Target: RQC P-site tRNA stabilizing factor (Terrabacteria group).

Target sequence: MRIDKYLKVSRLVKRRTLAKEVCEHGHVIVNGKVVKPGHEVNVGDELELQLPSGVRRVVIEKIAENVPAKAAAELYREV

Starting antibody Fv, numbered sequentially along each chain: VH: QVQLVQSGAEVKKPGASVKVSCKASGYTFTRNAIHWVRQAPGQGLEWMGYILQYIGETKYNEKFKGKATMTSDTSASTAYMELSSLRSDDTAVYYCARASLDNFALDYWGQGTTVTVSS VL: DIVMTQSPSTLSASVGDRVTITCKASQSVEDMLAWYQQKPGKAPKLLISDADSLESGVPSRFSGSGSGTEFTLTISSLQPDDFATYFCQQTSLLGYTFGQGTKLEIK

The two are predicted to dock like this:
């Protein structure tokens, strides 16, 4: 799954257009490396989001599509 | 409860510097960015920039580059903003505010620090 | 740079009136807009985030609407406690710009 889609599905970023923009501006780090919106993610990847709201660090626990909002936080764990 | 408590009012002469502190409590300081906002007397709000305290990264409104320096001490849960080479038009109230993780709006504000620059 | 333009600059109204304040963005900010209330000598208080999401503890007479470039803050029945200055802010990744403010005077 592309990182920009994962950020939206997990609700770490509310919109996919915003998720693309944060990646393009270098605000998304996967396993210590700045990534572009098309970067593919895997279970166990460490994400760091450097947003105007703050810094979030999560580990990907599940990669799934069509996740309801109530279950979105189960896709990752906060570090 | 979330609180941001700022340092007290300052009176400075032109050419001096001032450093405003913003002590946070009631949440994990390093998770939320601290933004700084200026309000000149009788004027509106101006966004100055933010600091991501966890990594030490800053972003400045272009108007305040070279004027403002934003830092933090994560062990003290305190953000700082230093203004250099003060001029009379730097007279304002300076606010620190916490960004919401969900929507980037500023959900908690310090009480403001009045900086007066006069000869 | 996104310019946020509020109107009117000053608004006089009576208790019980319906009041509308507008905020226009120079380019689309989607729904990434916040409204703040500021009383004299006090820090701003967040009222509304994401254009229409009422913050906890804010009276239900306050509401927000709009998307893209045009937004409104509405007070459905003005109360004496609503005397204040109101600011919009775009909260997109494009500089976090405030509107110039609207001073609401109650008569």
């Amino acid at each position: 799954m592309r990182i920009d889609k994962y950020l939206k599905v997990s609700r770490l970023v509310k919109r996919r257009t915003l998720a693309k923009e944060v990646c393009e501006h270098g605000h998304v780090i996967v396993n210590g490396k700045v990534v572009k919106p098309g970067h593919e993610v895997n279970v166990g990847d460490e994400l760091e989001l450097q947003l105007p709201s703050g810094v979030r660090r999560v580990v990907i626990e599940k990669i799934a599509e069509n996740v309801p909002a109530k279950a979105a936080a189960e896709l990752y764990r906060e570090v | 409860q979330v609180q941001l408590v700022q340092s007290g009012a300052e009176v400075k002469k032109p050419g001096a510097s001032v450093k405003v502190s913003c002590k946070a409590s009631g949440y994990t300081f390093t998770r939320n960015a601290i933004h700084w906002v200026r309000q000149a007397p009788g004027q509106g709000l101006e966004w100055m920039g933010y600091i991501l305290q966890y990594i030490g990264e800053t972003k400045y409104n272009e108007k305040f580059k070279g004027k403002a320096t934003m830092t933090s001490d994560t062990s003290a849960s305190t953000a700082y903003m230093e203004l250099s080479s003060l001029r009379s038009d730097d007279t304002a109230v300076y606010y620190c505010a916490r960004a919401s993780l969900d929507n980037f709006a500023l959900d908690y504000w310090g009480q403001g620090t009045t900086v007066t620059v006069s000869s | 740079d996104i310019v946020m333009t509020q109107s009117p600059s000053t608004l006089s109204a009576s208790v019980g009136d319906r009041v509308t304040i507008t905020c226009k963005a120079s380019q689309s900010v989607e729904d990434m807009l916040a409204w703040y209330q500021q009383k004299p000598g006090k820090a701003p208080k967040l009222l509304i985030s994401d254009a229409d999401s009422l913050e906890s503890g804010v009276p239900s007479r306050f509401s927000g609407s709009g998307s893209g470039t045009e937004f409104t803050l509405t007070i459905s029945s003005l109360q004496p406690d609503d005397f204040a200055t109101y600011f919009c802010q775009q909260t997109s990744l494009l500089g976090y710009t405030f509107g110039q403010g609207t001073k609401l005077e109650i008569k």

All structures and changes in binding described here are computational predictions, and none has been checked by experiment.

## Heavy F104→W

Heavy F104→W, in CDR-H3, gives a better predicted binder. The phenylalanine rests against target L18 and S53. Tryptophan keeps both contacts, extends to target L51 and P52, and forms a hydrogen bond with S53. Its larger ring probably fills this mostly nonpolar site more completely while offering the serine a polar partner. This design becomes the parent.

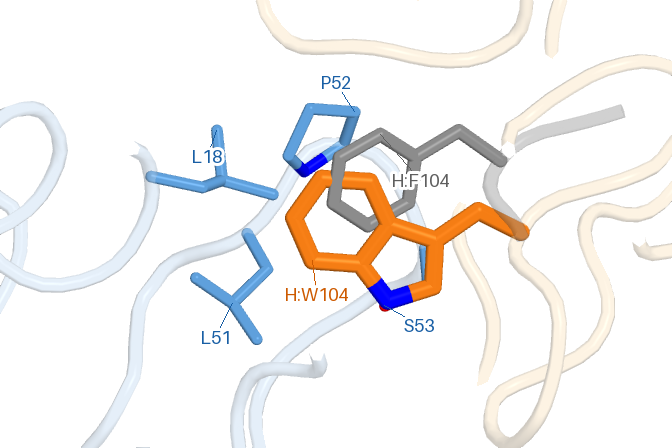
Heavy F104→W with target L18, L51, P52 and S53, showing the old side chain in gray, the new one in orange and target residues in blue. In every panel, a dashed line is a polar contact in that particular model; the discussion ignores those that don't recur across predictions.

## Heavy L52→T

Predicted binding is reduced by heavy L52→T in CDR-H2. Leucine lies across target Q50, G54 and V55, whereas threonine only grazes L51 and P52. The binder shifts, losing the contacts of heavy H35 and W104 with target P52 and of heavy I55 with target V55. New contacts, including a salt bridge from heavy D102 to target R56, apparently do not compensate. Leucine seems to hold the binder in register, and it stays.

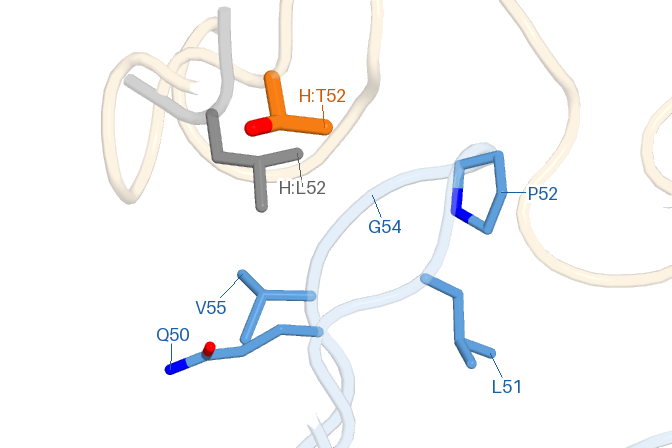
Heavy L52→T with target Q50, L51, P52, G54 and V55.

## Heavy R31→H

In CDR-H1, heavy R31→H is predicted to be neutral. Arginine makes a salt bridge with target E78 and a backbone-to-backbone hydrogen bond with V55. Histidine makes neither and only brushes target S53, G54 and V55, which suggests that both bonds are dispensable here. The parent is kept.

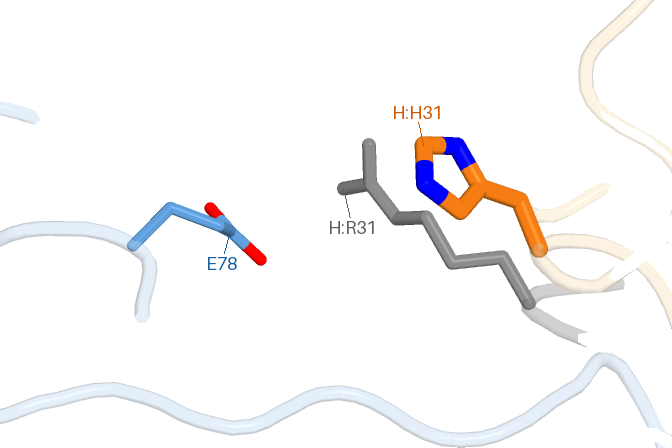
Heavy R31→H with target E78.

## Light D31→Y

Light D31→Y, in CDR-L1, is a predicted loss. The aspartate has no consistent target contact in this parent, while tyrosine leans on target K14. The contacts therefore do not explain the result, although removing a negative charge near target K14 and R15 may play a part. Aspartate is retained.

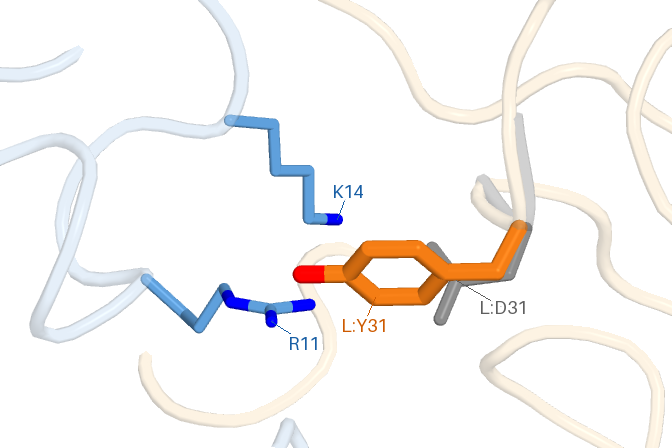
Light D31→Y with target R11 and K14, with the old binder superposed on the new pose.

## Heavy S100→D

With heavy S100→D in CDR-H3, predicted binding is unchanged. Either side chain makes only glancing contact with target S53. Elsewhere, heavy D102 gains a salt bridge with target R56 and heavy Y54 loses its packing against target V55, changes that may offset each other. The edit is not carried forward.

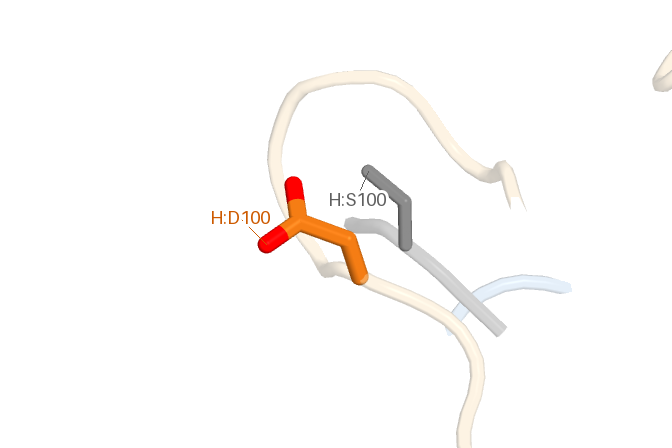
Heavy S100→D, with no target residue near enough to draw.

## Heavy A33→I

Heavy A33→I, in CDR-H1, makes a far poorer predicted binder. Alanine sits against target S53, and their backbones share a hydrogen bond. With isoleucine the complex cannot be modelled reliably, so there are no new contacts to interpret. A likely cause is that a bulky, branched side chain has no room where the two backbones approach so closely. Alanine stays.

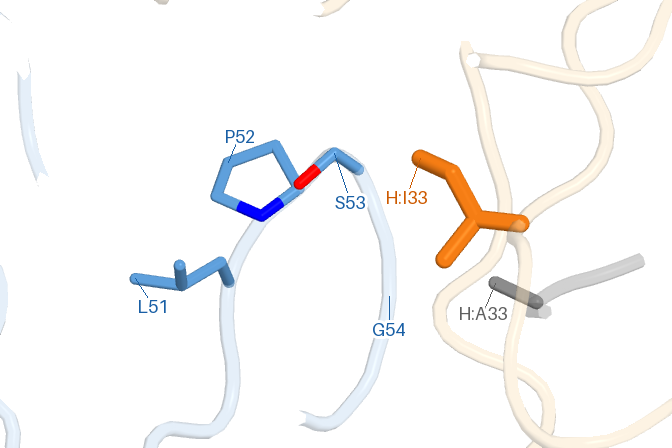
Heavy A33→I with target L51, P52, S53 and G54.

## Heavy D102→I

The CDR-H3 edit heavy D102→I leaves predicted binding about the same. Both residues lie at the fringe of target K14, and an added contact between light L93 and target H25 brings no evident benefit. The charge at this position seems to matter little, and the parent stands.

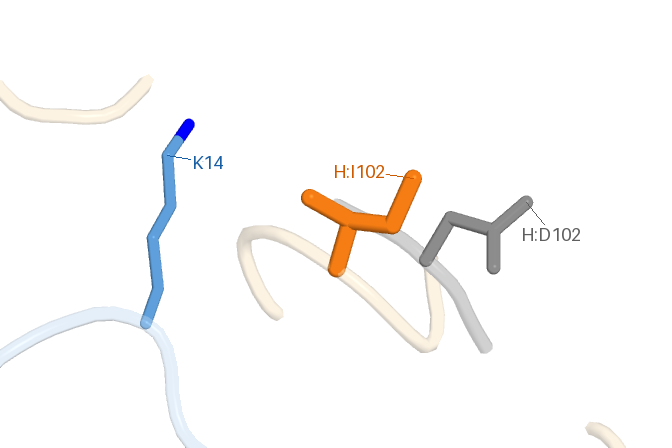
Heavy D102→I with target K14.

## Heavy R31→K

Heavy R31→K brings neither a predicted gain nor a loss. Lysine preserves the positive charge but not the salt bridge with target E78 or the backbone hydrogen bond with V55. Like histidine, it merely skims target S53, G54 and V55, again suggesting that the interface can spare those bonds. Arginine remains.

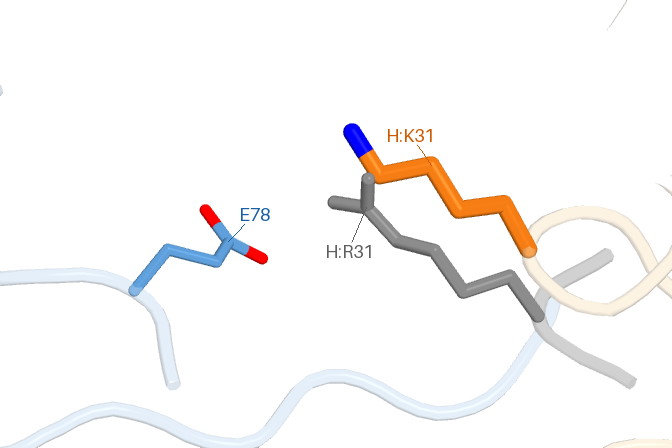
Heavy R31→K with target E78.

## Heavy R31→M

Heavy R31→M is predicted to be deleterious. Methionine retains the backbone hydrogen bond with target V55 but gives up the salt bridge with E78, and light E30 loses its own with target R15. Losing E78 cannot be the whole explanation, since histidine and lysine do so at no predicted cost. The position may simply prefer a polar side chain. The edit is dropped.

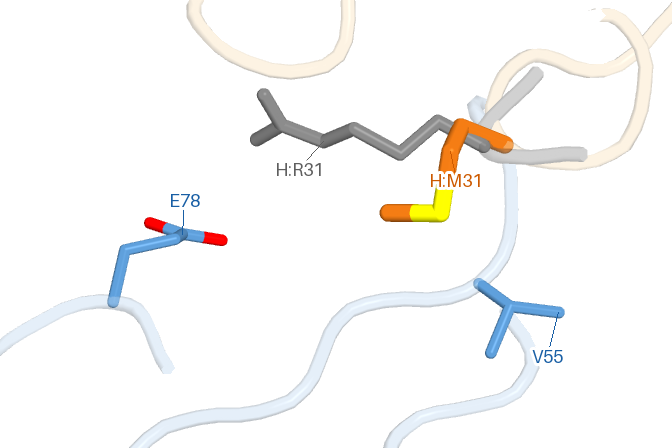
Heavy R31→M with target V55 and E78.

## Light D50→S

Predicted binding is unchanged by light D50→S in CDR-L2. The salt bridge with target K14 becomes a hydrogen bond, and heavy L101 no longer rests on target S53. An uncharged polar partner appears sufficient for this lysine. The parent keeps its aspartate.

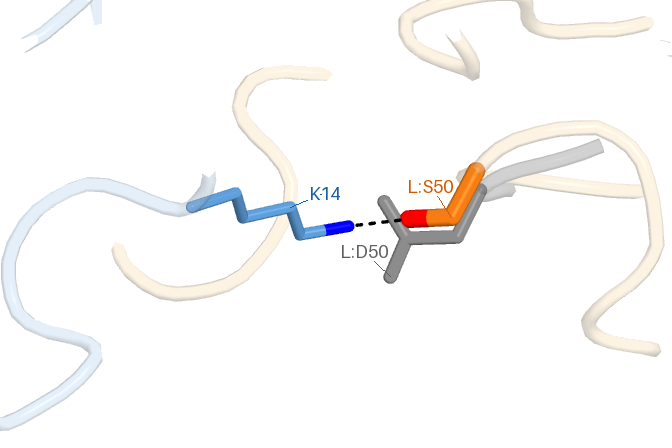
Light D50→S with target K14.

## Light E30→R

Light E30→R, a charge reversal in CDR-L1, is a predicted gain. Glutamate lies against target R15 and forms a salt bridge with it, while arginine pairs instead with E21 on the target helix. Both charges are thus within reach of this position, and the longer arginine may make the better-placed ion pair. This design, which also carries heavy W104, becomes the parent.

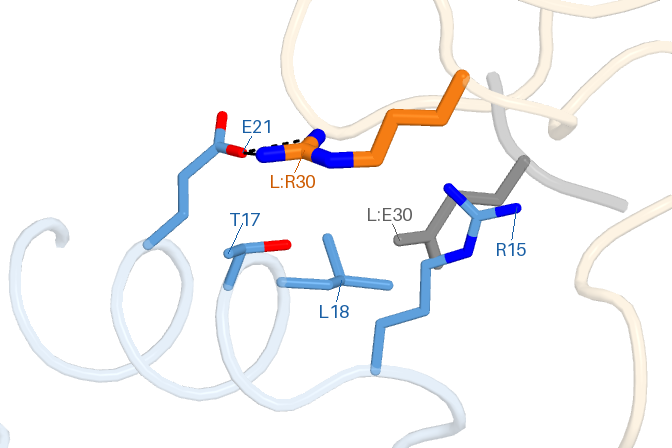
Light E30→R with target R15, T17, L18 and E21.

## Heavy Y54→R

Predicted binding is improved by heavy Y54→R in CDR-H2. Tyrosine lies along target V55 and R57 and hydrogen-bonds to R57. Arginine preserves the packing but bonds instead to the backbone of target V79. That interaction, at the end of the target chain as modelled, may outweigh the repulsion expected from nearby R57. The edit joins the parent.

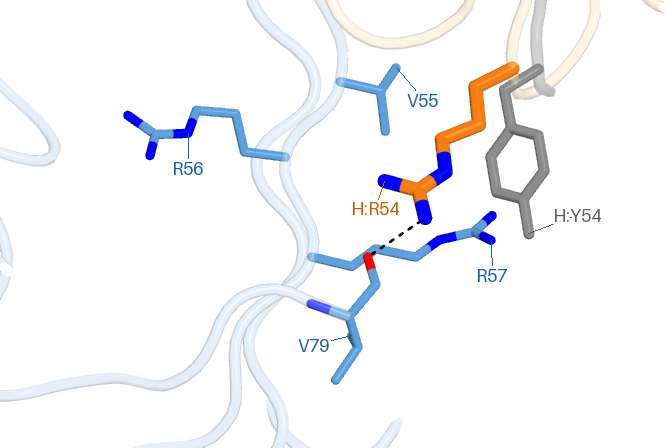
Heavy Y54→R with target V55, R56, R57 and V79.

## Heavy W104→F

Heavy W104→F restores the starting residue and gives a poorer predicted binder. In this parent, tryptophan touches target L18, V22, L51, P52 and S53. Phenylalanine loses V22, P52 and the hydrogen bond to S53. Heavy R31 and L101 also part from target E78 and R56, respectively, while light D50 gains contact with target R15. The preference for the larger ring holds in both backgrounds, so tryptophan stays.

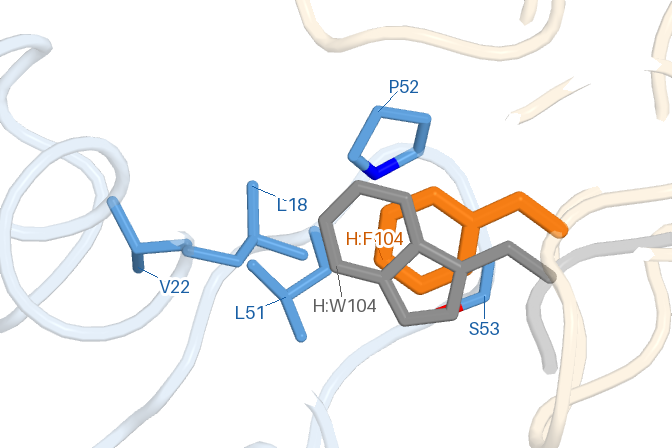
Heavy W104→F with target L18, V22, L51, P52 and S53.

## Light L33→F

In CDR-L1, light L33→F is predicted to be neutral. Neither residue engages the target consistently, so any effects are presumably indirect: heavy H35 gains packing against target P52, and heavy L101 loses it against target R56. The parent is kept.

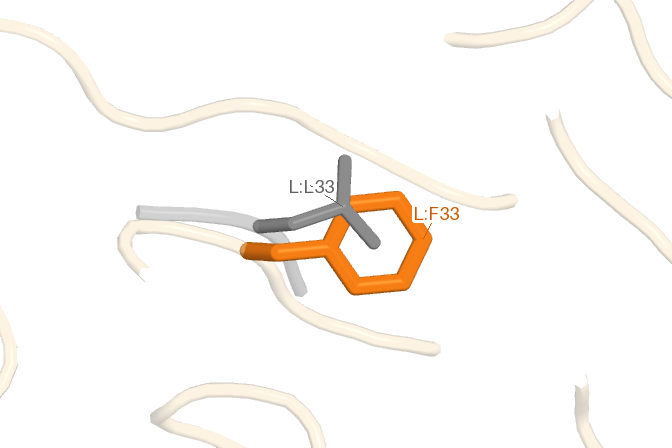
Light L33→F, with no target residue near enough to draw.

## Heavy N103→D

Heavy N103→D, in CDR-H3, gives a comparable predicted binder. Asparagine scarcely reaches target K14, and aspartate forms no salt bridge with it despite the complementary charge. Heavy L101 again loses contact with target R56. Being near a lysine does not seem enough to make an acid useful, and the edit is not adopted.

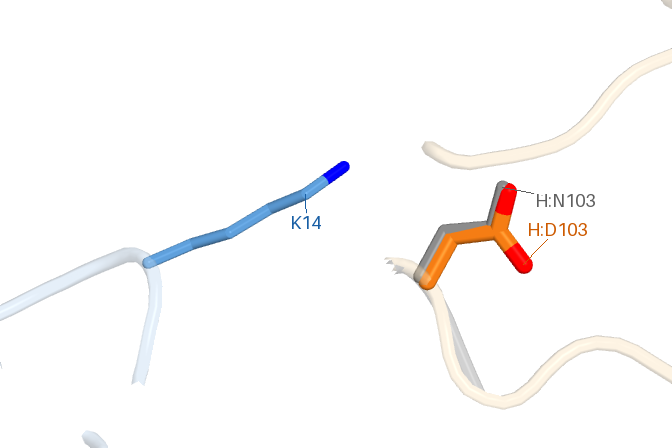
Heavy N103→D with target K14.

## Heavy W104→V

Heavy W104→V is a large predicted loss. Valine still touches target P52 and S53, but loses L18, V22, L51 and the hydrogen bond to S53. Heavy L101 also leaves target S53 and R56, and light L93 leaves target H27, although light R30 picks up target T17. The order of tryptophan, phenylalanine, then valine suggests that this position must span the gap between the target's helix and its P52–S53 loop. Tryptophan is retained.

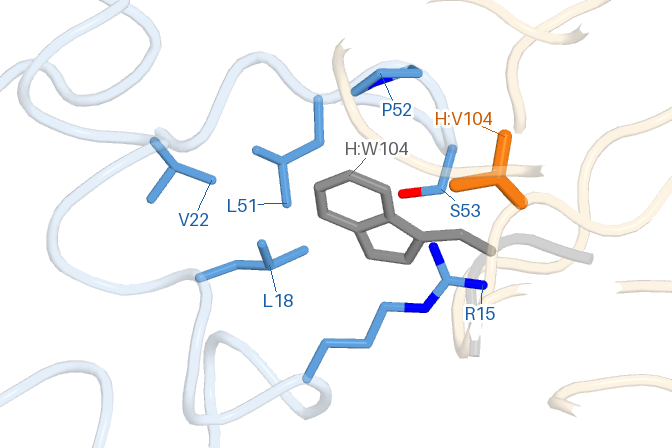
Heavy W104→V with target R15, L18, V22, L51, P52 and S53.

## Light D31→E

With light D31→E, predicted binding is unchanged. In this parent the aspartate forms a salt bridge with target R15, which glutamate preserves while adding some packing against it. Either acid appears to serve, in contrast to the earlier tyrosine. Aspartate stays.

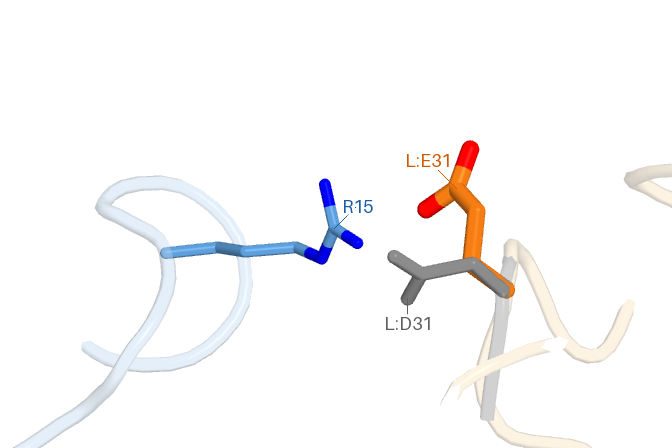
Light D31→E with target R15.

## Heavy L101→V

The CDR-H3 edit heavy L101→V is predicted to be neutral. Leucine rests on target S53 and R56, while the shorter valine hardly reaches S53. Heavy R31 loses its bonds to target V55 and E78 but also escapes the like charge of R56, which may partly compensate. The edit is not kept.

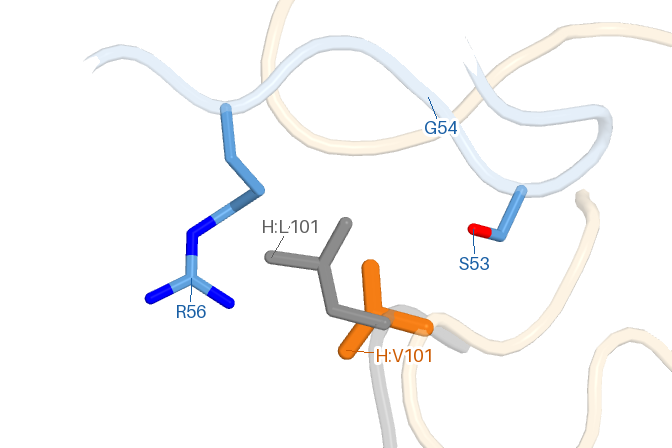
Heavy L101→V with target S53, G54 and R56.

## The resulting design

The best design combines heavy Y54→R/F104→W with light E30→R and is a far better predicted binder than the start, with a confidently modelled interface.

Its sequence: VH: QVQLVQSGAEVKKPGASVKVSCKASGYTFTRNAIHWVRQAPGQGLEWMGYILQRIGETKYNEKFKGKATMTSDTSASTAYMELSSLRSDDTAVYYCARASLDNWALDYWGQGTTVTVSS VL: DIVMTQSPSTLSASVGDRVTITCKASQSVRDMLAWYQQKPGKAPKLLISDADSLESGVPSRFSGSGSGTEFTLTISSLQPDDFATYFCQQTSLLGYTFGQGTKLEIK

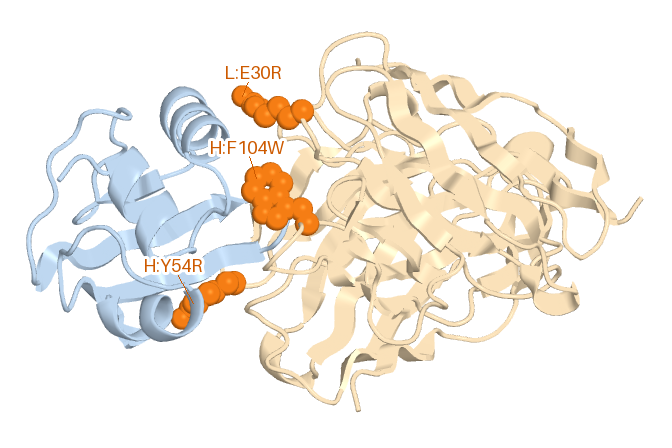
The whole final complex, with the target in pale blue, the binder in pale orange and side chains that differ from the start as orange spheres.

## What the target wants from a binder

The predictions favor a close fit around target P52 and S53 and the adjoining nonpolar surfaces. Three heavy positions appear to carry it: a large aromatic that can hydrogen-bond at 104, a small residue at 33, and leucine at 52 to cover target Q50, G54 and V55. Heavy H35 and Y50 and light L93 and Y96 also meet target P52, but their preferences are untested.

Around this core, the predictions favor arginine at light 30, facing target E21, and at heavy 54, reaching the backbone of target V79. They also favor an acid at light 31 and a basic or polar residue at heavy 31. Heavy 100 to 103 and light 33 and 50 each tolerate the one substitution tried, without predicted benefit.

The changes most to be avoided are branched bulk at heavy 33 and a small side chain at heavy 104. Phenylalanine at heavy 104, threonine at heavy 52, methionine at heavy 31 and tyrosine at light 31 also reduce predicted binding.